Engineer: The target is a PKD domain-containing protein from Pedobacter, or possibly one domain of it. How does a small helical binder cover its greasy helices while also satisfying the charged and polar groups beside them?

Target: MKIEKLIGCLLIVAMSFVACKKTSERVIDCFGESFLLSVHVKVNEANGKQVATEVKYLGSKTISGIKWEYGDGSTESTTGLVGNHTYASAGTYTVKARVSFRDGKSSCEVDPTKNVSIQ

Starting binder: SAFARALEITYILLDYYLNNDPSDEDAEELESKMKNLFKLYISFFEENGEYEYARILSELRKEVMAIIEEGRKERHQ

Predicted starting complex, target first:
Amino acid sequence: MKIEKLIGCLLIVAMSFVACKKTSERVIDCFGESFLLSVHVKVNEANGKQVATEVKYLGSKTISGIKWEYGDGSTESTTGLVGNHTYASAGTYTVKARVSFRDGKSSCEVDPTKNVSIQ
Amino acid sequence: SAFARALEITYILLDYYLNNDPSDEDAEELESKMKNLFKLYISFFEENGEYEYARILSELRKEVMAIIEEGRKERHQ
């Protein structure tokens, strides 16, 4: 099958289902959203124990909030996609973003993670 | 439907992969997400007796992985 026809077929089918707003408005597909979320962690160049974290989201659902868990017992709640943290000790930490989605009265949580090495 | 959702997510990931010139790290993450997407959705359809959907996704996976491989080669020129 040629790539052009494959991509075209995907687009036509996807647009048909995306245009069905009534179904989307009643149920949030948390399983599917997990593939569209990631956590990126940037270690500060001047202070290797300081990080900026960010949720990257390729989907179209509304994120209502993020609770960050930095892996050292510290947490931070944000309304934006960016978190900031300074670790007290070197180590390998798992950063978790507890991402909340809201669609009317329906809600769900997806928890992408990223490991970071602090020197 | 779950099948339509699987196709939609595949499109979003592939479109981003092809049109945003991702770094090697970002490209590897996207490839991993697409592989997991196919693995989990294909298993889901097989477990639920939706064998034709599983077959279609298996063929789509082959085409998508080929597109990703060609993109990887072009980035490393």
């Amino acid at each position: 099958m040629k790539i052009e026809k494959l991509i075209g077929c995907l687009l036509i089918v996807a647009m048909s289902f995306v245009a069905c707003k009534k179904t989307s408005e009643r149920v949030i597909d948390c399983f599917g959203e997990s593939f569209l979320l990631s956590v990126h962690v940037k270690v500060n160049e001047a202070n290797g124990k300081q990080v900026a974290t960010e949720v990257k989201y390729l989907g179209s659902k509304t994120i209502s909030g993020i609770k960050w868990e930095y892996g050292d017992g510290s947490t931070e709640s944000t309304t934006g996609l960016v978190g900031n943290h300074t670790y007290a000790s070197a180590g390998t930490y798992t950063v978790k973003a507890r991402v909340s989605f809201r669609d009317g009265k329906s809600s769900c949580e997806v928890d992408p993670t990223k490991n970071v090495s602090i020197q | 439907s779950a099948f339509a959702r699987a196709l939609e997510i595949t499109y979003i990931l592939l479109d981003y992969y092809l049109n945003n010139d991702p770094s090697d790290e970002d490209a590897e993450e996207l490839e991993s997400k697409m592989k997991n997407l196919f693995k989990l959705y294909i298993s889901f359809f097989e477990e639920n007796g939706e064998y034709e959907y599983a077959r279609i996704l298996s063929e789509l996976r082959k085409e998508v992985m080929a597109i990703i491989e060609e993109g990887r080669k072009e980035r490393h020129q």

Analyst: We can compare substitutions against the reference, the best design so far. Every structure and effect here is computed from a modelled interface, not measured.

Engineer: What does I9V+E63A do?

Analyst: It brings a large predicted loss. Binder Ile9, in helix 1, lies against target Gly32, Phe35 and Leu36, while Glu63, in helix 3, meets target Leu6. Both side chains shrink, but the variant has no reliable pose to show which matters.

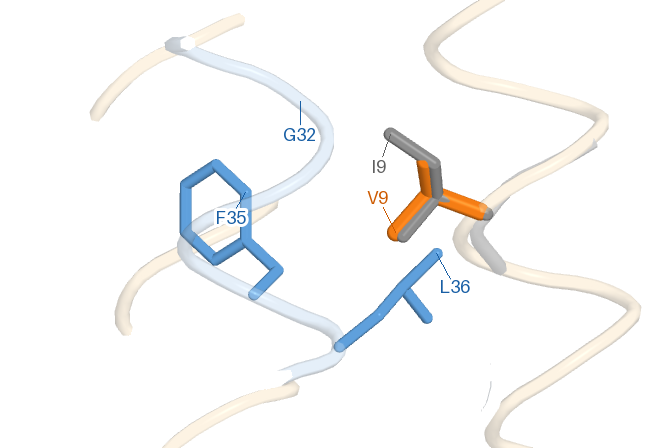
I9V, overlaid on the earlier pose, near target Gly32, Phe35 and Leu36, with the old side chain gray, the new orange and the target blue. Only one of the repeated predictions is pictured each time, with dashes for its possible hydrogen bonds; a bond that most other predictions lack is treated as absent in the text.

Engineer: And Y16R+E25T+E29R+E63T?

Analyst: The calculation strongly disfavors it. In the reference, binder Tyr16 in helix 1 covers target Leu58, and in helix 2 Glu25 pairs with target Lys114 and Glu29 hydrogen-bonds to target His40. Added positive charge may suit that basic patch poorly, though no trustworthy pose emerges.

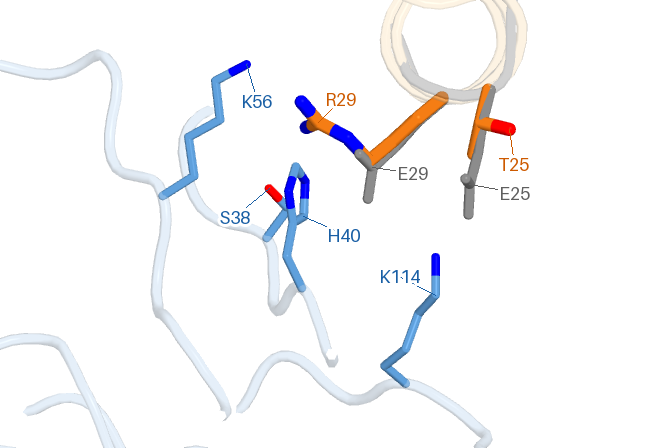
E29R and E25T, overlaid on the earlier pose, near target Ser38, His40, Lys56 and Lys114.

Engineer: What about S1W+E63Y?

Analyst: It scores below the reference. The binder's first residue has no lasting target contact in either form, and Tyr63 loses the one Glu63 makes with target Leu6. Neither new ring finds a partner.

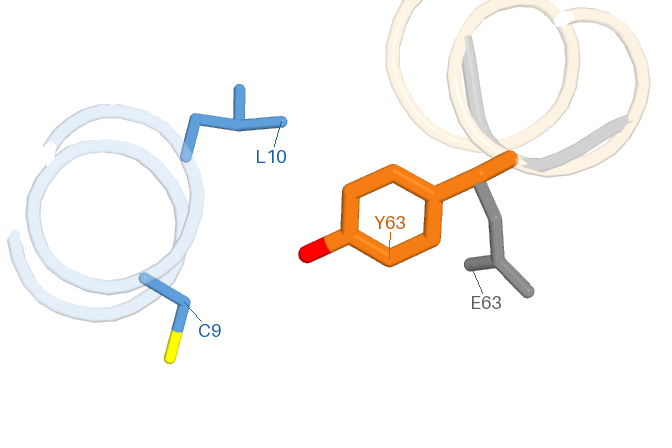
E63Y near target Cys9 and Leu10, with the old binder overlaid on the new pose.

Engineer: How does L13F+E63Q fare?

Analyst: It is far inferior by the score. Binder Leu13, in helix 1, normally rests on target Leu36. A ring might crowd that spot, but Glu63 changes too, and the model cannot place this variant with confidence.

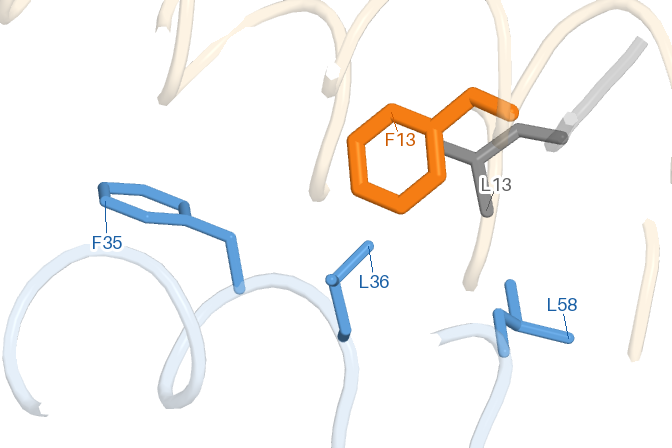
L13F with target Phe35, Leu36 and Leu58.

Engineer: What happens with L40S?

Analyst: That gives a predicted gain and becomes the reference. In helix 2, binder Leu40 touches target Phe31 and Phe35; serine keeps only Phe31, while binder Glu29 gains a hydrogen bond to target Ser38. Less bulk may let the helix settle better.

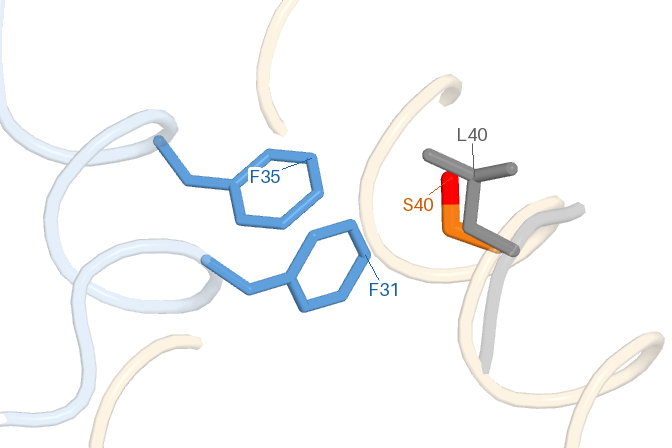
L40S with target Phe31 and Phe35.

Engineer: And R5A+Y16F+D26E+K33E?

Analyst: This is predicted to be severely damaging. It removes the groups behind binder Arg5's salt bridges from helix 1 to target Asp29 and Glu33, Tyr16's hydrogen bond to target Lys56, and Lys33's bond from helix 2 to the target Leu37 backbone. With no dependable pose, the blame stays shared.

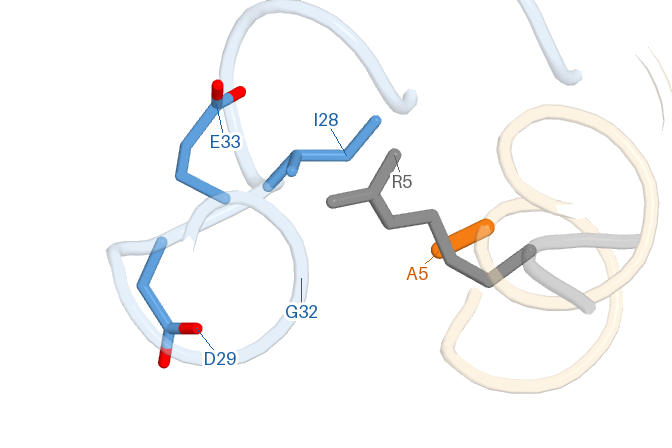
R5A with target Ile28, Asp29, Gly32 and Glu33.

Engineer: What about L7F+N36F?

Analyst: The calculation disfavors it. In helix 1, binder Leu7 contacts target Met15, whereas Phe7 only grazes target Cys9 and Val13. Binder Phe36, in helix 2, meets target Phe35 more fully than asparagine does, but the pose shifts and binder Glu29 loses both hydrogen bonds, which may outweigh that.

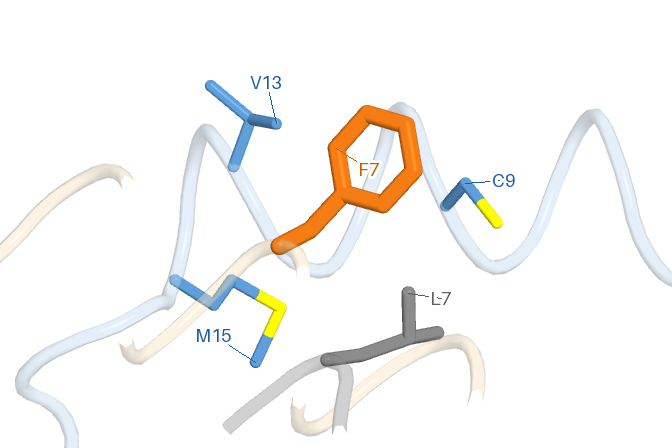
L7F with target Cys9, Val13 and Met15.

Engineer: How does A2P+D26E compare?

Analyst: It scores above the reference and replaces it. Binder position 2 has no persistent target contact either way. In helix 2, binder Asp26 hardly reaches target His40 and Lys56, but the longer glutamate forms a salt bridge with Lys56. That is a plausible cause, although proline could also help by stiffening the start of helix 1.

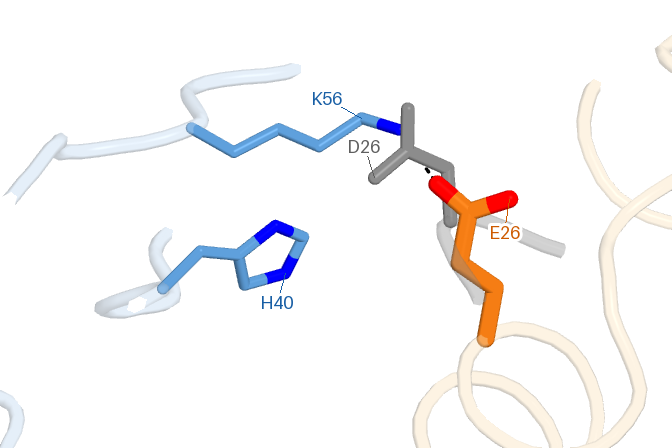
D26E with target His40 and Lys56.

Engineer: And K33H?

Analyst: It is predicted to be tolerated, scoring about level, so the reference stays. Binder His33 keeps the bond to the target Leu37 backbone, adds one to target Ser38 and leans on target Phe35, as binder Asn36 now does too. The extra contacts do not explain the unchanged result.

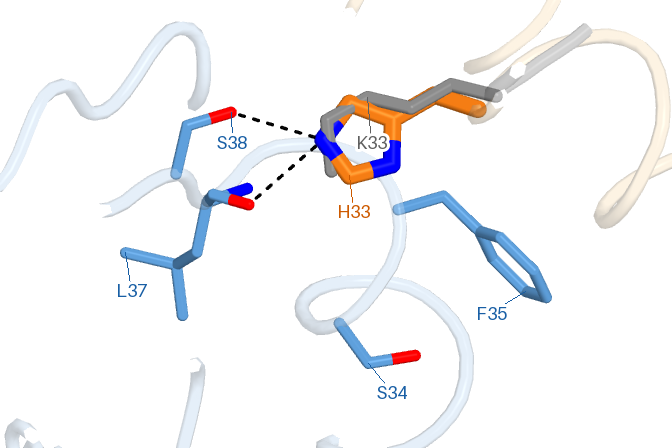
K33H with target Ser34, Phe35, Leu37 and Ser38.

Engineer: What does E8F do?

Analyst: It produces a predicted loss. Binder Glu8, in helix 1, has no stable partner in the reference, while phenylalanine reaches target Ala14. The contacts leave the loss unexplained.

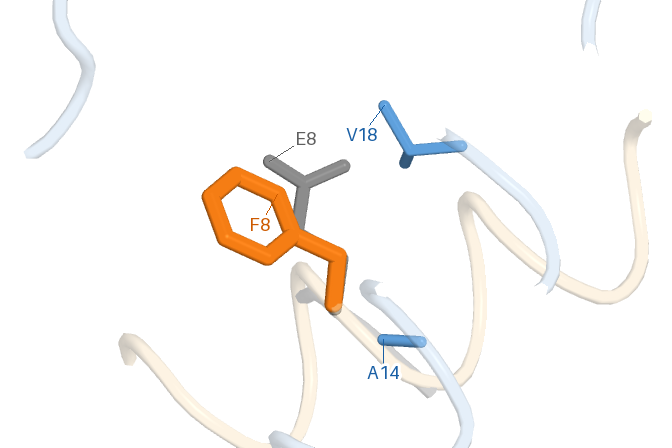
E8F with target Ala14 and Val18.

Engineer: And R5M+E29R+K33E+I67Q?

Analyst: It falls far below the reference, without a credible pose. The binder gives up Arg5's pairing with target acids, reverses the charges at 29 and 33, and makes Ile67 polar where helix 3 meets target Ile3. Any of these could hurt.

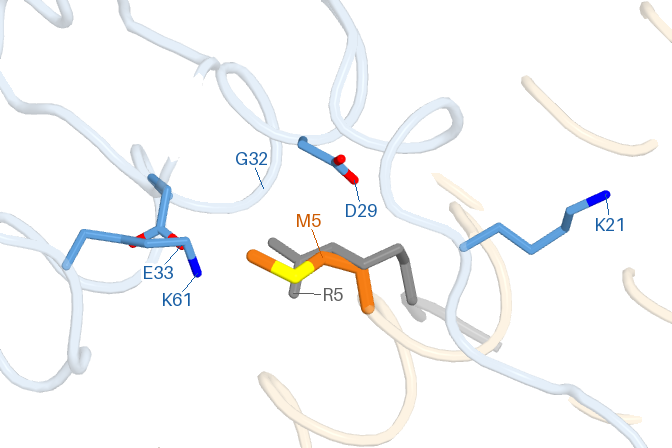
R5M with target Lys21, Asp29, Gly32, Glu33 and Lys61.

Engineer: What about R5D+K33R?

Analyst: The predicted loss is large. Binder Asp5 puts negative charge beside target Asp29, replacing salt bridges with likely repulsion. Binder Arg33 bonds to the backbone of target Phe35 instead of Leu37, and binder Glu25 and Glu29 lose their polar links. Both substitutions may contribute.

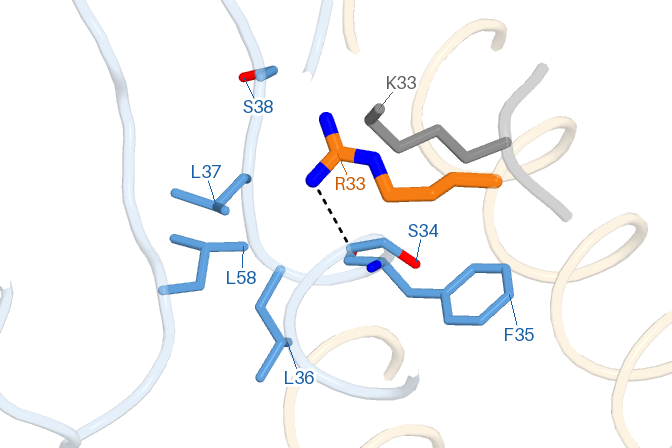
K33R with target Ser34, Phe35, Leu36, Leu37, Ser38 and Leu58.

Engineer: How does L7I+K33H+K35I+L37V fare?

Analyst: It is superior by the score and is carried forward. Binder Ile7 keeps target Val13 but drops Leu10, and His33 repeats its earlier contacts. In helix 2, binder Val37 still meets target Phe35, while position 35 stays off the interface. Binder Tyr16 stops resting on target Lys56. Since K33H alone is neutral, the gain probably needs some of the other substitutions.

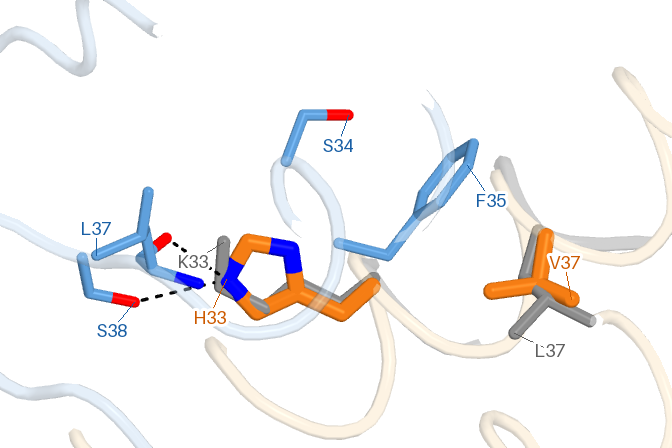
K33H and L37V with target Ser34, Phe35, Leu37 and Ser38.

Engineer: And I9Y?

Analyst: It is heavily disfavored by the calculation. Binder Tyr9 keeps isoleucine's partners and adds a hydrogen bond to target Glu33, yet binder Phe3, Leu18 and Ser40 lose target Phe17, Ile7 and Phe31, respectively. The ring may pry the surfaces apart.

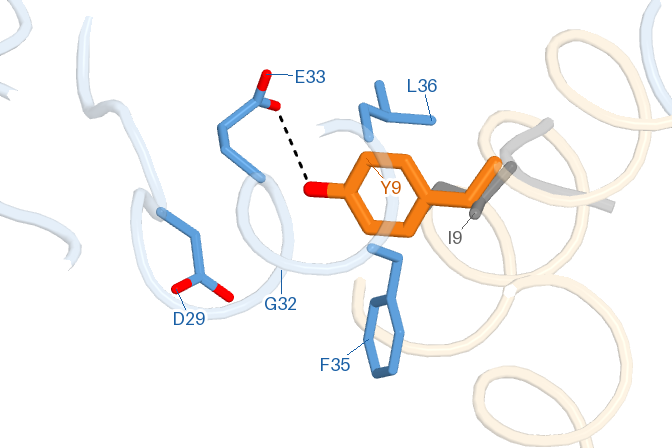
I9Y with target Asp29, Gly32, Glu33, Phe35 and Leu36.

Engineer: What happens with A4K?

Analyst: It is predicted to be damaging. Binder Ala4, in helix 1, sits against target Phe17; lysine does not. Binder Tyr16 regains target Lys56, but Phe3, Ile7 and Tyr11 each lose a hydrophobic contact. A long, charged side chain seems to loosen this stretch.

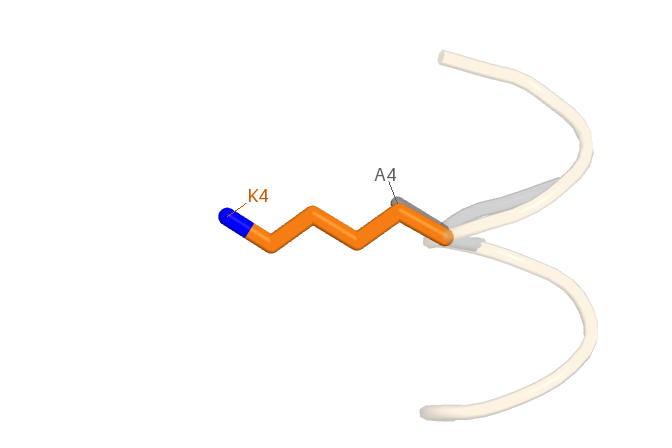
A4K, with the old binder overlaid on the new pose and no target residue near enough to draw.

Engineer: What about L13F alone?

Analyst: It scores far below the reference. Binder Phe13 touches target Phe35 and Leu58 as well as Leu36, but binder Ile9 loses Leu36, Tyr11 loses target Leu10, and the Glu25 salt bridge breaks. The ring apparently displaces its neighbors, which also fits the loss with L13F+E63Q.

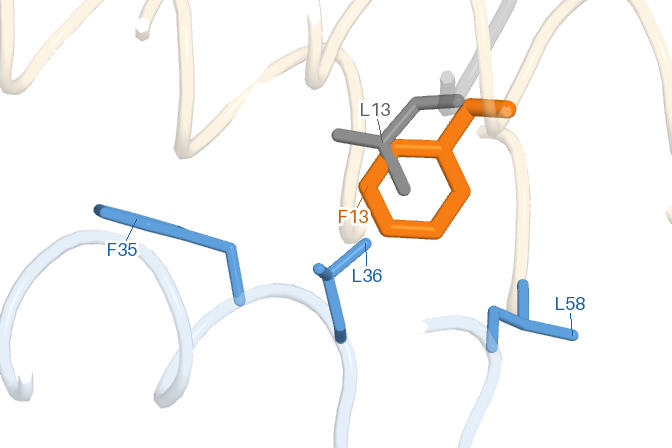
L13F with target Phe35, Leu36 and Leu58.

Engineer: And I9V+Y11I+L13F+E63Y?

Analyst: That is another large predicted loss, with no reliable placement. L13F could be enough, but the variant also trims binder Ile9, removes the Tyr11 ring from target Ile7, Leu10 and Leu11, and replaces Glu63 beside target Met1 and Leu6.

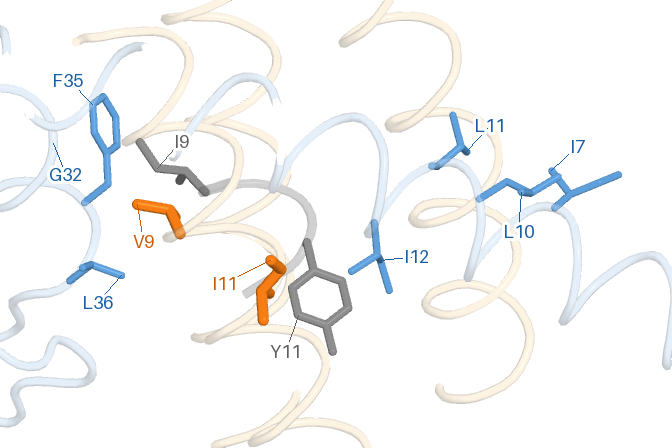
I9V and Y11I with target Ile7, Leu10, Leu11, Gly32, Phe35 and Leu36.

Engineer: How does R5I+I7K compare?

Analyst: It is greatly inferior by the score. Binder Ile5 cannot form salt bridges, and Lys7 brings charge to the spot facing target Val13. Either mismatch could matter, and the pose is too uncertain to separate them.

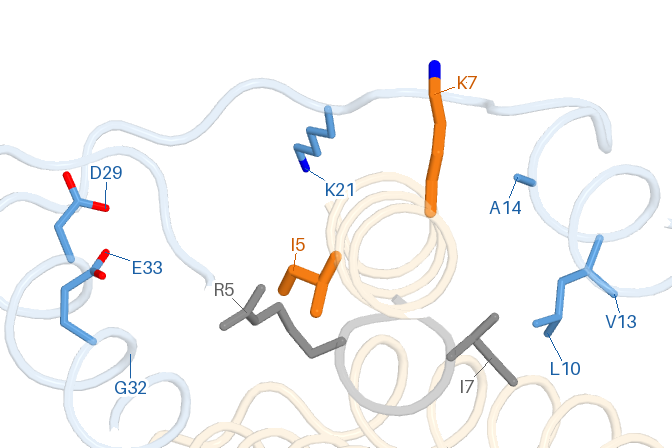
R5I and I7K with target Leu10, Val13, Ala14, Asp29 and Glu33.

Engineer: And I7V+L13I+Y16L+E29K?

Analyst: The calculation disfavors it by a wide margin, and no convincing pose appears. Three helix 1 side chains change shape opposite target Val13, Leu36 and Leu58, while lysine replaces the binder acid that bonds to target Ser38 and His40. Their effects cannot be untangled.

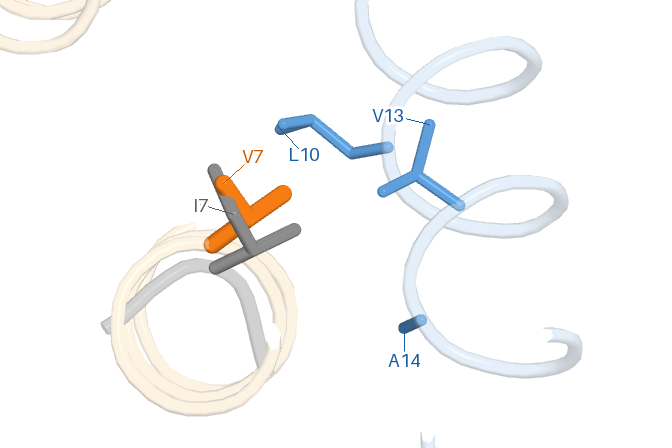
I7V, overlaid on the earlier pose, near target Leu10, Val13 and Ala14.

Engineer: Which design comes out best?

Analyst: The one carrying A2P+L7I+D26E+K33H+K35I+L37V+L40S. It scores far above the start, with a confidently predicted interface, although Glu26's salt bridge does not persist in it.

Final binder: SPFARAIEITYILLDYYLNNDPSDEEAEELESHMINVFKSYISFFEENGEYEYARILSELRKEVMAIIEEGRKERHQ

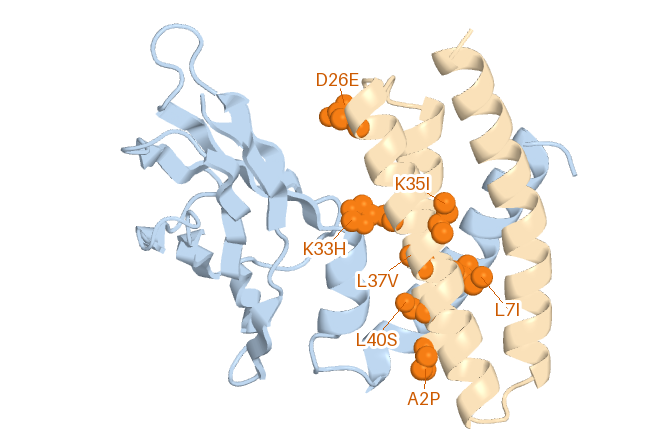
The final complex, with the target pale blue, the binder pale orange and substituted side chains as orange spheres.

Engineer: So what does this target want?

Analyst: The predictions favor closely fitted hydrophobic side chains. On binder helix 1, that means small Ala4 against target Phe17, aliphatic Ile7 against Val13, and Ile9, Ile12 and Leu13 around Leu36, with Tyr11 and Tyr16 covering target leucines. On helix 2, His33, Val37, small Ser40 and Tyr41 meet target Phe31 or Phe35. Leu60, Glu63 and Ile67 on helix 3 cover the target's first helix.

They also favor keeping binder Arg5 opposite target Asp29 and Glu33, Glu25 opposite Lys114, and Glu29 beside Ser38 and His40, though the evidence comes only from combined substitutions. They argue against aromatic rings at binder positions 8, 9 and 13, lysine at 4, and reversed charges at 5 and 29. An added contact can come at the cost of those around it.